# Mutating a nanobody against the flagellar protein FlgN

Target, FlgN from Saccharibacillus: MSLKQLVGQLEQLNLSHIEMIEIAETKKEAVIKNDIDTFIATMNRESKLLKRIQGEDDLRAELAYAFMQERGIKSRLKLTIAEISRLVFDPDEKRELLDVHARLSETLHRLKAINETNKQLIEQALSFIDLSMELMAHRPDQEVTYQHPGAKSYGYGQSGMFNRRG

Starting nanobody: QVQLVESGGGLVQAEGSLRLSCLVSGDIFSRSILGWYRQAPGKQREFVARIYVGGDTDYADSVRGRFTISKDNSKKTLYLQMGSLQPEDTAVYYCRLRSARDYWGQGTQVTVSS

The two are predicted to dock like this:
């Protein structure tokens, strides 16, 4: 019973991370096009989805623990899916678990790559803004009104935080 | 098996309105990201609108305020309400479903005459 729930929860985690990939791709396009409104929206959407993913992963951990308790294992250590799979003797159930794990792992690798690309693009955009501000420093009658709020507030720091899961 | 079937395209006068539909077969509709893309003759396919699982939406700048994306999970149908149509909106419109895989419809022609 809890193995099927664990597999279902891993499927849900995979779908949620595919949604994160879509958001990351949208952020990439927003940076390239200098679309500040879309960029801000993606940052907000990322934040909400991260909270949802944390809840989904908490449930995955509970389901993994319940599965180990069913097998008489009292350990509080968090086992990897590969380690848990050695406790699964039915070949169809084992294959199902390993298949969803492989799909999730591939999704996480793709997300990491996109996040690294976005970090580099944001850093380049910040460099161009700094140069533009230097060139305009000698225009005393003009405020710097076209400074991009997203470039300062939403840069590489948030993107880097997504790479910690894995 | 997932299939996407667009409908609702056709010929419409400038400033007119049109509603596109995309019927999706399969149980993954409600847990997938859905969108509309278009391709005009001689141009690359471009993003039009997207709706996320939770209902948040994105629009291309060229259609913001004129087009509305929506969905009906019970009917497994994605919609694009297009208003204030202009000749530059003429294109083949494709629906897209993104889950573990990308799925695309065959496209529906929209032609806006001046």
């Amino acid at each position: 019973m809890s193995l099927k729930q664990l597999v279902g929860q891993l499927e849900q985690l995979n779908l949620s991370h595919i949604e994160m990939i879509e958001i990351a791709e949208t952020k990439k396009e927003a940076v390239i096009k200098n679309d500040i409104d879309t960029f801000i929206a993606t940052m907000n959407r990322e934040s909400k989805l991260l909270k949802r993913i944390q809840g989904e992963d908490d449930l995955r951990a509970e389901l993994a623990y319940a599965f180990m308790q069913e097998r008489g294992i009292k350990s509080r250590l968090k086992l990897t899916i590969a380690e848990i799979s050695r406790l699964v003797f039915d070949p169809d159930e084992k294959r199902e678990l390993l298949d969803v794990h492989a799909r999730l792992s591939e999704t996480l690798h793709r997300l990491k790559a996109i996040n690294e690309t976005n970090k580099q693009l944001i850093e380049q955009a910040l460099s161009f803004i700094d140069l533009s501000m230097e060139l305009m420093a000698h225009r005393p009658d003009q405020e710097v009104t076209y400074q991009h709020p997203g470039a300062k507030s939403y840069g590489y720091g948030q993107s880097g935080m997504f790479n910690r899961r894995g | 098996q997932v299939q996407l079937v667009e409908s609702g395209g056709g010929l419409v006068q400038a400033e007119g309105s049109l509603r596109l539909s995309c019927l999706v077969s399969g149980d993954i509709f409600s847990r997938s990201i859905l969108g509309w893309y278009r391709q005009a003759p001689g141009k690359q396919r471009e993003f039009v609108a997207r709706i996320y699982v939770g209902g948040d939406t994105d629009y291309a700048d060229s259609v913001r305020g004129r087009f509305t994306i929506s969905k009906d999970n019970s009917k497994k149908t994605l919609y694009l309400q297009m208003g204030s149509l202009q000749p530059e909106d003429t294109a083949v419109y494709y629906c897209r479903l993104r889950s573990a895989r990308d799925y695309w419809g065959q496209g529906t022609q929209v032609t806006v005459s001046s």

The site lies on the target's helices. It mixes hydrophobic L15, I18, I21 and I23 with acidic E19, E22, E25, E29 and E106, basic K33, R45, R103 and R110, and polar T26 and T107.

All structures and outcomes here come from computer predictions of the interface, not from measurement. Nanobody numbering runs sequentially along the chain. Mutated residues always belong to the binder, and the residues they contact belong to the target.

## V53->I, D58->E, S99->T and D102->I

Q: In CDR2, V53 rests against E19 and D58 forms a salt bridge with target R45. In CDR3, S99 grazes L15 and I18, while D102 has no stable partner. How does mutating all four compare with the start?

A: The mutant ranks higher and becomes the best design so far. The pose shifts: I53 lies against L15, E58 keeps the salt bridge, T99 grazes I18 and I102 brushes E25. Binder Y52 loses I23 and T26, while binder R98 adds packing against I21 and E22. More hydrophobic contact and one less acid near an acidic surface may help, but no single mutation can be credited.

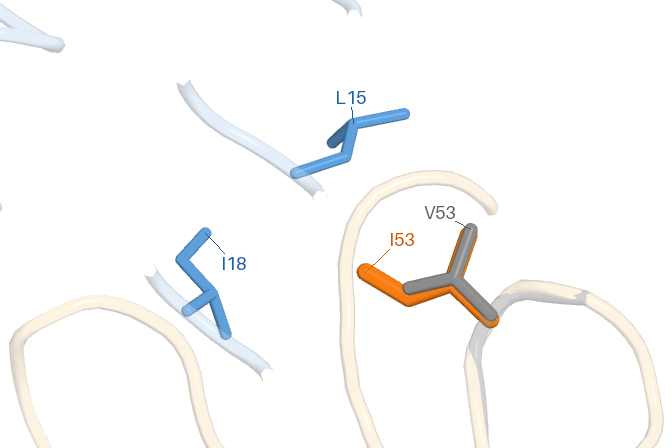
V53->I near target L15 and I18, with the old binder overlaid on the new pose, the old side chain gray, the new one orange and target residues blue. Here and below, any dashes link polar atoms that lie close in one sampled model; the text follows the consensus of the predictions, so the two can differ.

## A100->Y

Q: A100, in CDR3, sits against E106 and T107. What does tyrosine do here?

A: It is computed to be unfavorable, so alanine stays. Y100 contacts and hydrogen bonds with E106 and R110, but binder R98 loses I21 and binder R101 loses its salt bridge to E106. The bulky ring may gain its contacts by disturbing the loop.

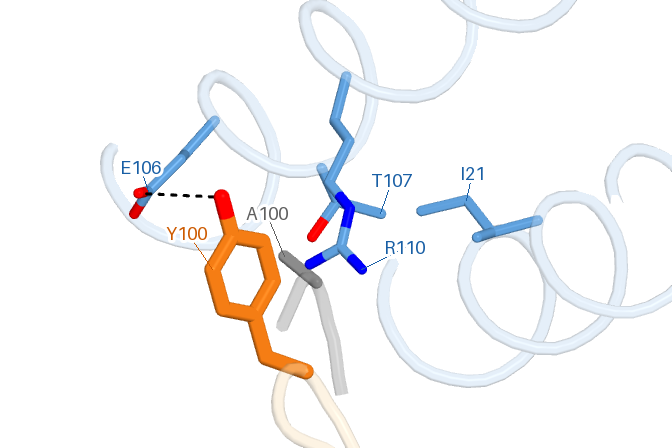
A100->Y beside target I21, E106, T107 and R110.

## I53->V, D56->S, T99->Y and R101->G

Q: I53 touches L15, and T99 grazes I18. D56 in CDR2 pairs with target R45, and R101 with E106. How does this combination fare?

A: It ranks far lower, with no reliable predicted pose, and is dropped. Removing two salt bridge partners, adding a bulky ring or loosening CDR3 with glycine could each contribute.

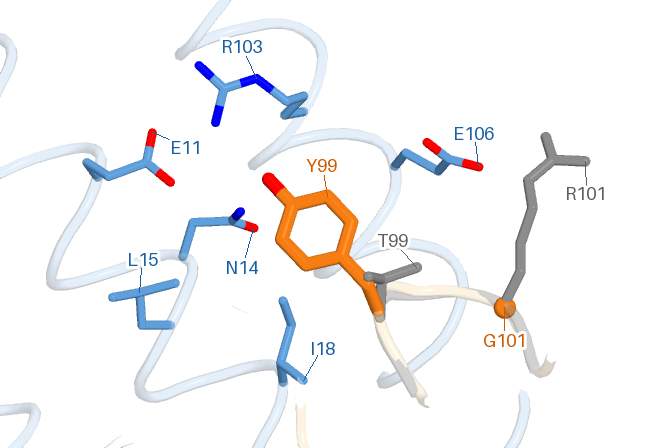
T99->Y and R101->G overlaid on the earlier pose, near target L15, I18, R103 and E106.

## I33->V

Q: I33, in CDR1, contacts I18, E19 and E22. What follows from removing one carbon?

A: The mutation is computed to be favorable and is carried forward. V33 keeps E19 and E22 but gives up I18. Binder I53 picks up I18 and a backbone hydrogen bond with E19, and binder Y52 regains I23, although binder R98 loses I18 and its salt bridge to E25. The smaller side chain probably lets CDR2 settle against the helix.

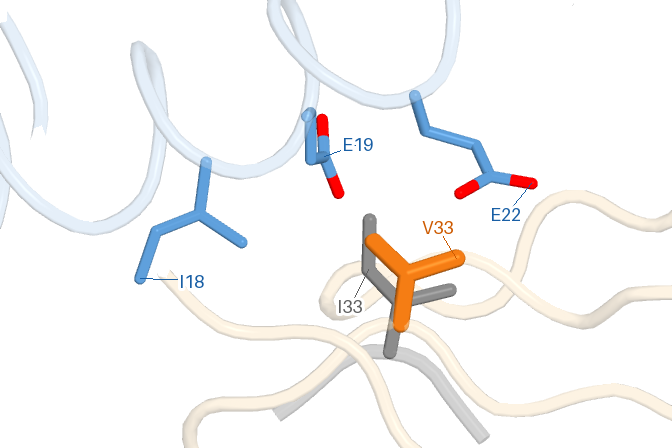
I33->V beside target I18, E19 and E22.

## T57->R and R96->I

Q: T57, in CDR2, only brushes target R45, while R96, in CDR3, forms a salt bridge with E22. What happens when both change?

A: The pair is computed to be strongly unfavorable, leaving the best design so far unchanged. No dependable pose emerges. Taking a positive charge from E22 and putting one near target R45 are both plausible causes.

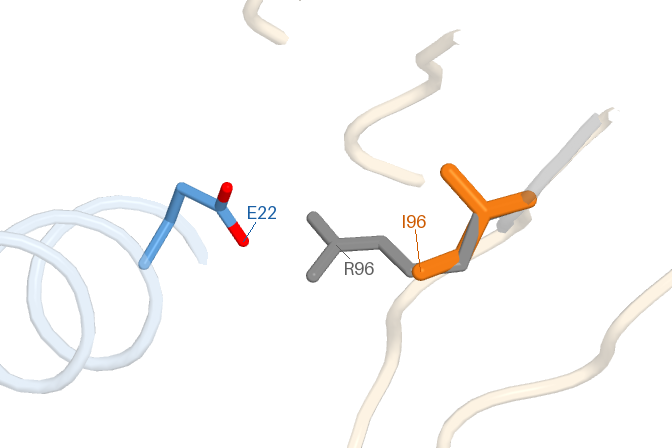
R96->I overlaid on the earlier pose, near target E22.

## V33->I, I53->V, D56->S and R101->G

Q: V33 touches E19 and E22, and I53 spans L15, I18 and E19. D56 and R101 pair with target R45 and E106, respectively. Where does this mutant rank?

A: Far lower, so it is discarded. Its placement on the target is uncertain. It shares I53->V, D56->S and R101->G with the earlier mutant that lost its pose, which casts suspicion on that group without singling out a member.

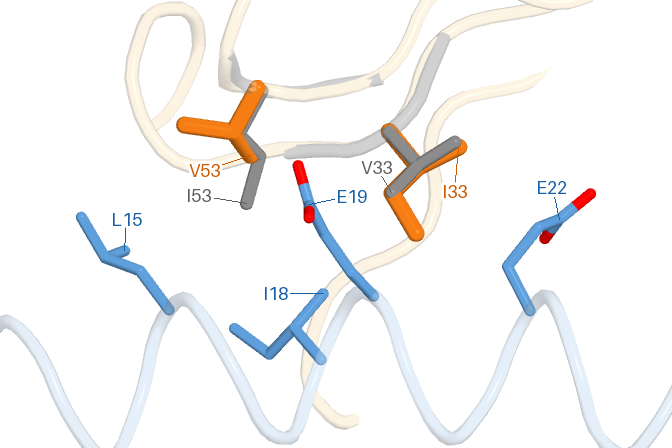
I53->V and V33->I overlaid on the earlier pose, near target L15, I18, E19 and E22.

## Y52->W and R98->T

Q: Y52 lies against target E19, E22, I23 and R45. R98 touches I21, E22 and E25, forming a salt bridge with E22. What do a larger ring and a shorter polar residue do?

A: Together they rank higher, giving a new best design so far. W52 contacts the same four residues, perhaps covering them more fully. T98 still touches I21 and E22 and now hydrogen bonds to E22. Binder R96 adds a salt bridge with E29, and the binder's own framework R45 gains a backbone hydrogen bond with K33. Either mutation, or both, could explain the gain.

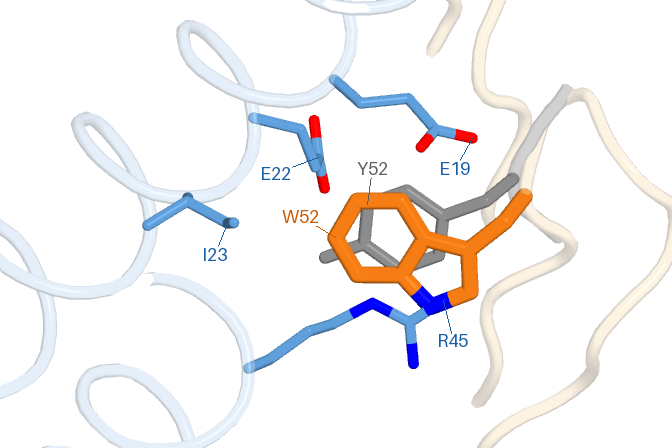
Y52->W beside target E19, E22, I23 and R45.

## R50->Y and R101->S

Q: R50, in CDR2, forms a salt bridge with E22 and a hydrogen bond with T26. R101 pairs with E106. What is the effect of replacing both arginines?

A: The mutant ranks much lower and is set aside. No trustworthy pose is found. Losing positive charge opposite the glutamates is a likely reason, though this mutant cannot show which arginine matters.

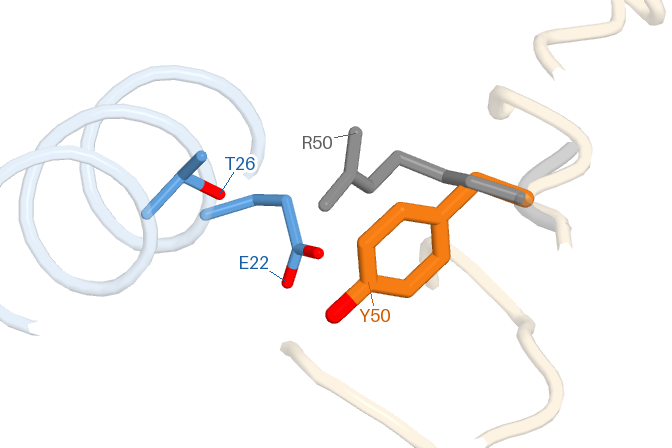
R50->Y overlaid on the earlier pose, near target E22 and T26.

## R31->K, I53->V, G54->A and R101->K

Q: R31, in CDR1, touches L15 and sits near the like-charged R103. I53 covers L15, I18 and E19, G54 grazes E19, and R101 pairs with E106. How do these conservative mutations fare?

A: The ranking is about the same, and none is kept. K31 behaves like the arginine, V53 loses I18, A54 makes a backbone hydrogen bond with E19, and K101 only skims E106 and R110. These positions seem tolerant, although gains and losses could be cancelling.

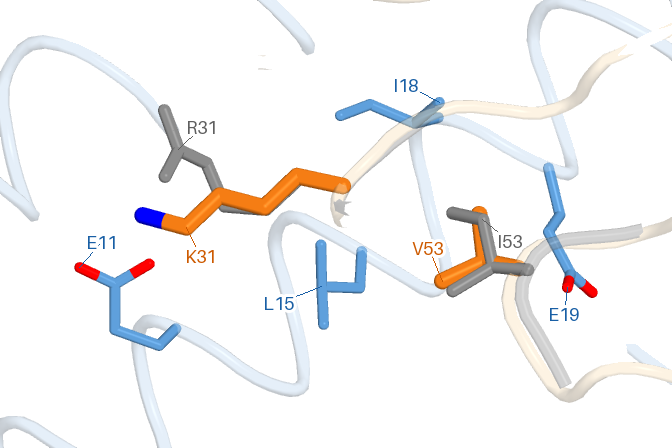
I53->V and R31->K near target L15, I18 and E19.

## T98->I

Q: T98 touches I21 and E22 and hydrogen bonds to E22. How does isoleucine compare?

A: It ranks lower, so threonine remains. I98 extends its contacts to E25 but has no hydroxyl for E22. Added nonpolar bulk between glutamates apparently does not repay the lost hydrogen bond.

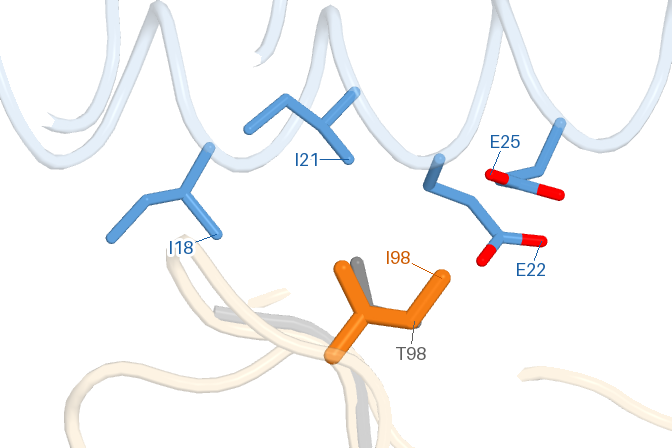
T98->I beside target I18, I21, E22 and E25.

## E58->D and I102->M

Q: E58 pairs with target R45, and I102 rests on E25. What do a shorter acid and a more flexible hydrophobic residue do?

A: The computed effect is roughly neutral, and the best design so far stands. M102 still touches E25, while D58 has no lasting contact. The salt bridge from position 58 therefore looks dispensable, perhaps because binder D56 also serves target R45.

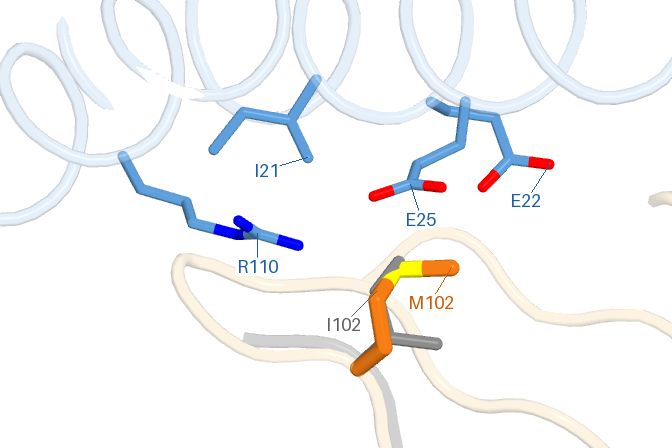
I102->M near target I21, E22, E25 and R110.

## V33->K

Q: V33 sits against E19 and E22. How does lysine fare beside these acids?

A: It is computed to be highly unfavorable, and valine is retained. The prediction yields no convincing pose. Although the charges are complementary, lysine is probably too long for a spot where valine already outranks isoleucine.

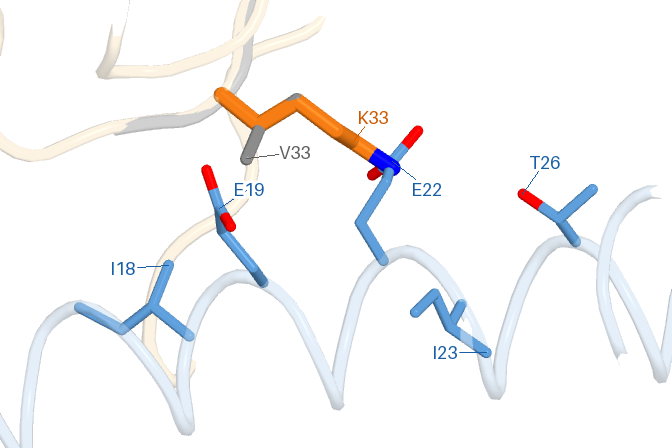
V33->K overlaid on the earlier pose, near target I18, E19, E22, I23 and T26.

## R101->Y

Q: R101 forms a salt bridge with E106. What happens with an uncharged aromatic residue?

A: The rank hardly moves, so arginine stays. Y101 hydrogen bonds to E106 and lies against E106 and R110, while binder A100 loses E106. The new contacts may compensate, and a positive charge does not appear necessary here.

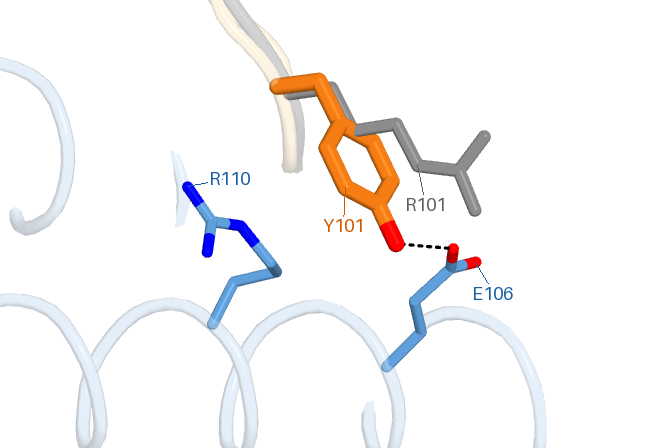
R101->Y beside target E106 and R110.

## R50->Y

Q: R50 pairs with E22 and hydrogen bonds to T26. What does tyrosine do on its own?

A: This mutant ranks far lower, lacks a credible pose and is not kept. The mutation is thus enough to account for the result of R50->Y with R101->S. Tyrosine presumably cannot match arginine's charge and flexible reach toward both partners.

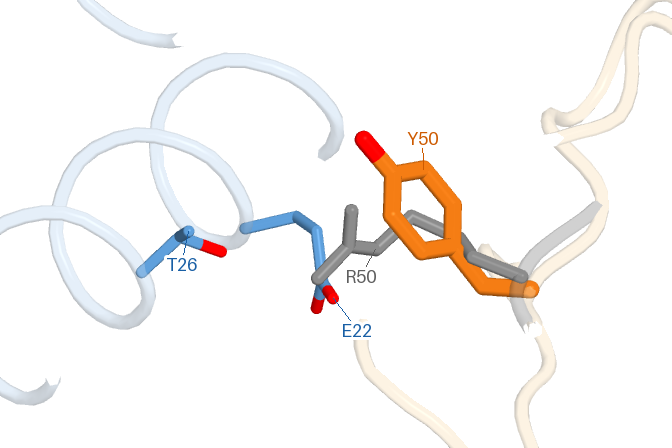
R50->Y alone, overlaid on the earlier pose near target E22 and T26.

## D56->N

Q: D56 forms a salt bridge with target R45. How does its neutral amide counterpart compare?

A: Asparagine is computed to be unfavorable, so aspartate stays. N56 makes no stable contact. Because the two are nearly the same shape, the negative charge is probably what counts.

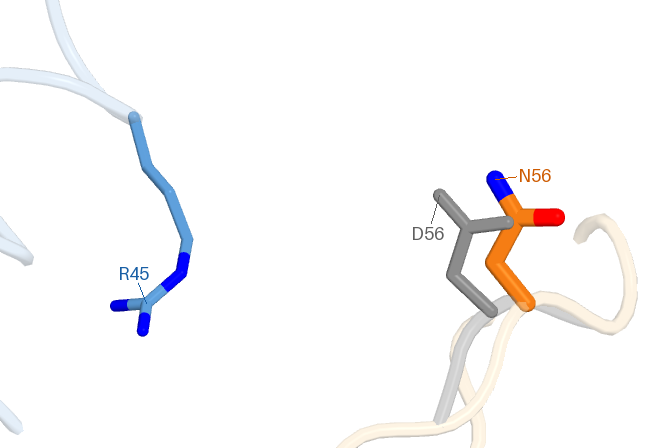
D56->N near target R45.

## V33->I and I53->V

Q: V33 touches E19 and E22, while I53 covers L15, I18 and E19. What comes of restoring both starting residues?

A: The mutant ranks lower and is not adopted. I33 regains I18, but V53 merely grazes L15. Binder R31 loses L15, W52 loses I23 and D56 loses its salt bridge. Extra bulk at 33 may push CDR2 away, consistent with the earlier gain from I33->V, though V53 could contribute.

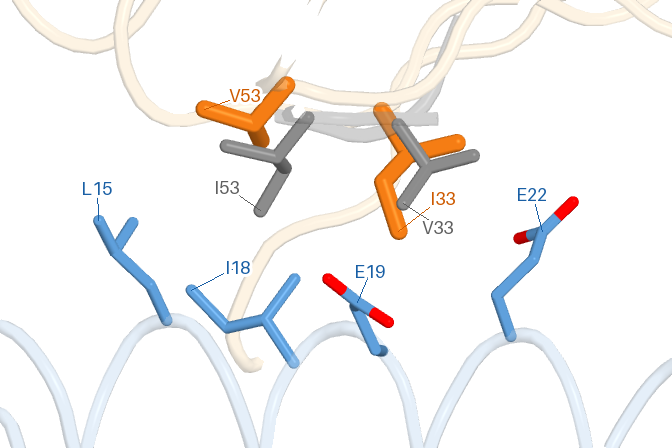
V33->I and I53->V beside target L15, I18, E19 and E22.

## The resulting design

The best design overall carries I33->V, Y52->W, V53->I, D58->E, R98->T, S99->T and D102->I. It ranks far higher than the start, and its interface is predicted with confidence.

Final nanobody: QVQLVESGGGLVQAEGSLRLSCLVSGDIFSRSVLGWYRQAPGKQREFVARIWIGGDTEYADSVRGRFTISKDNSKKTLYLQMGSLQPEDTAVYYCRLTTARIYWGQGTQVTVSS

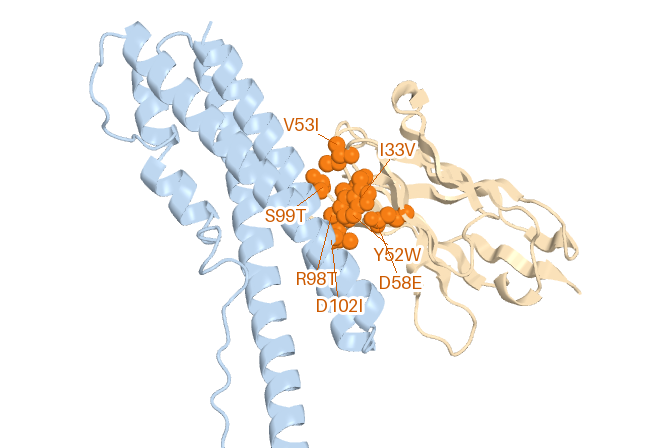
The final complex, with the target pale blue, the binder pale orange and side chains that differ from the start as orange spheres.

## What this target wants

The predictions favor a binder built around target E22, with arginine at 50, a compact valine at 33 and a hydrogen-bonding threonine at 98. Binder R96 also pairs with E22 and E29, though it is never mutated alone. Target R45 favors a negative charge at 56, while the salt bridge from 58 seems optional.

The best modelled packing uses W52 over I23 and I53 across L15 and I18, both introduced alongside other mutations. Positions 31, 54, 101 and 102 appear more forgiving.

The predictions disfavor longer side chains at 33, tyrosine at 50 or 100, isoleucine at 98 and loss of the charge at 56. Extra contacts do not by themselves earn a higher rank.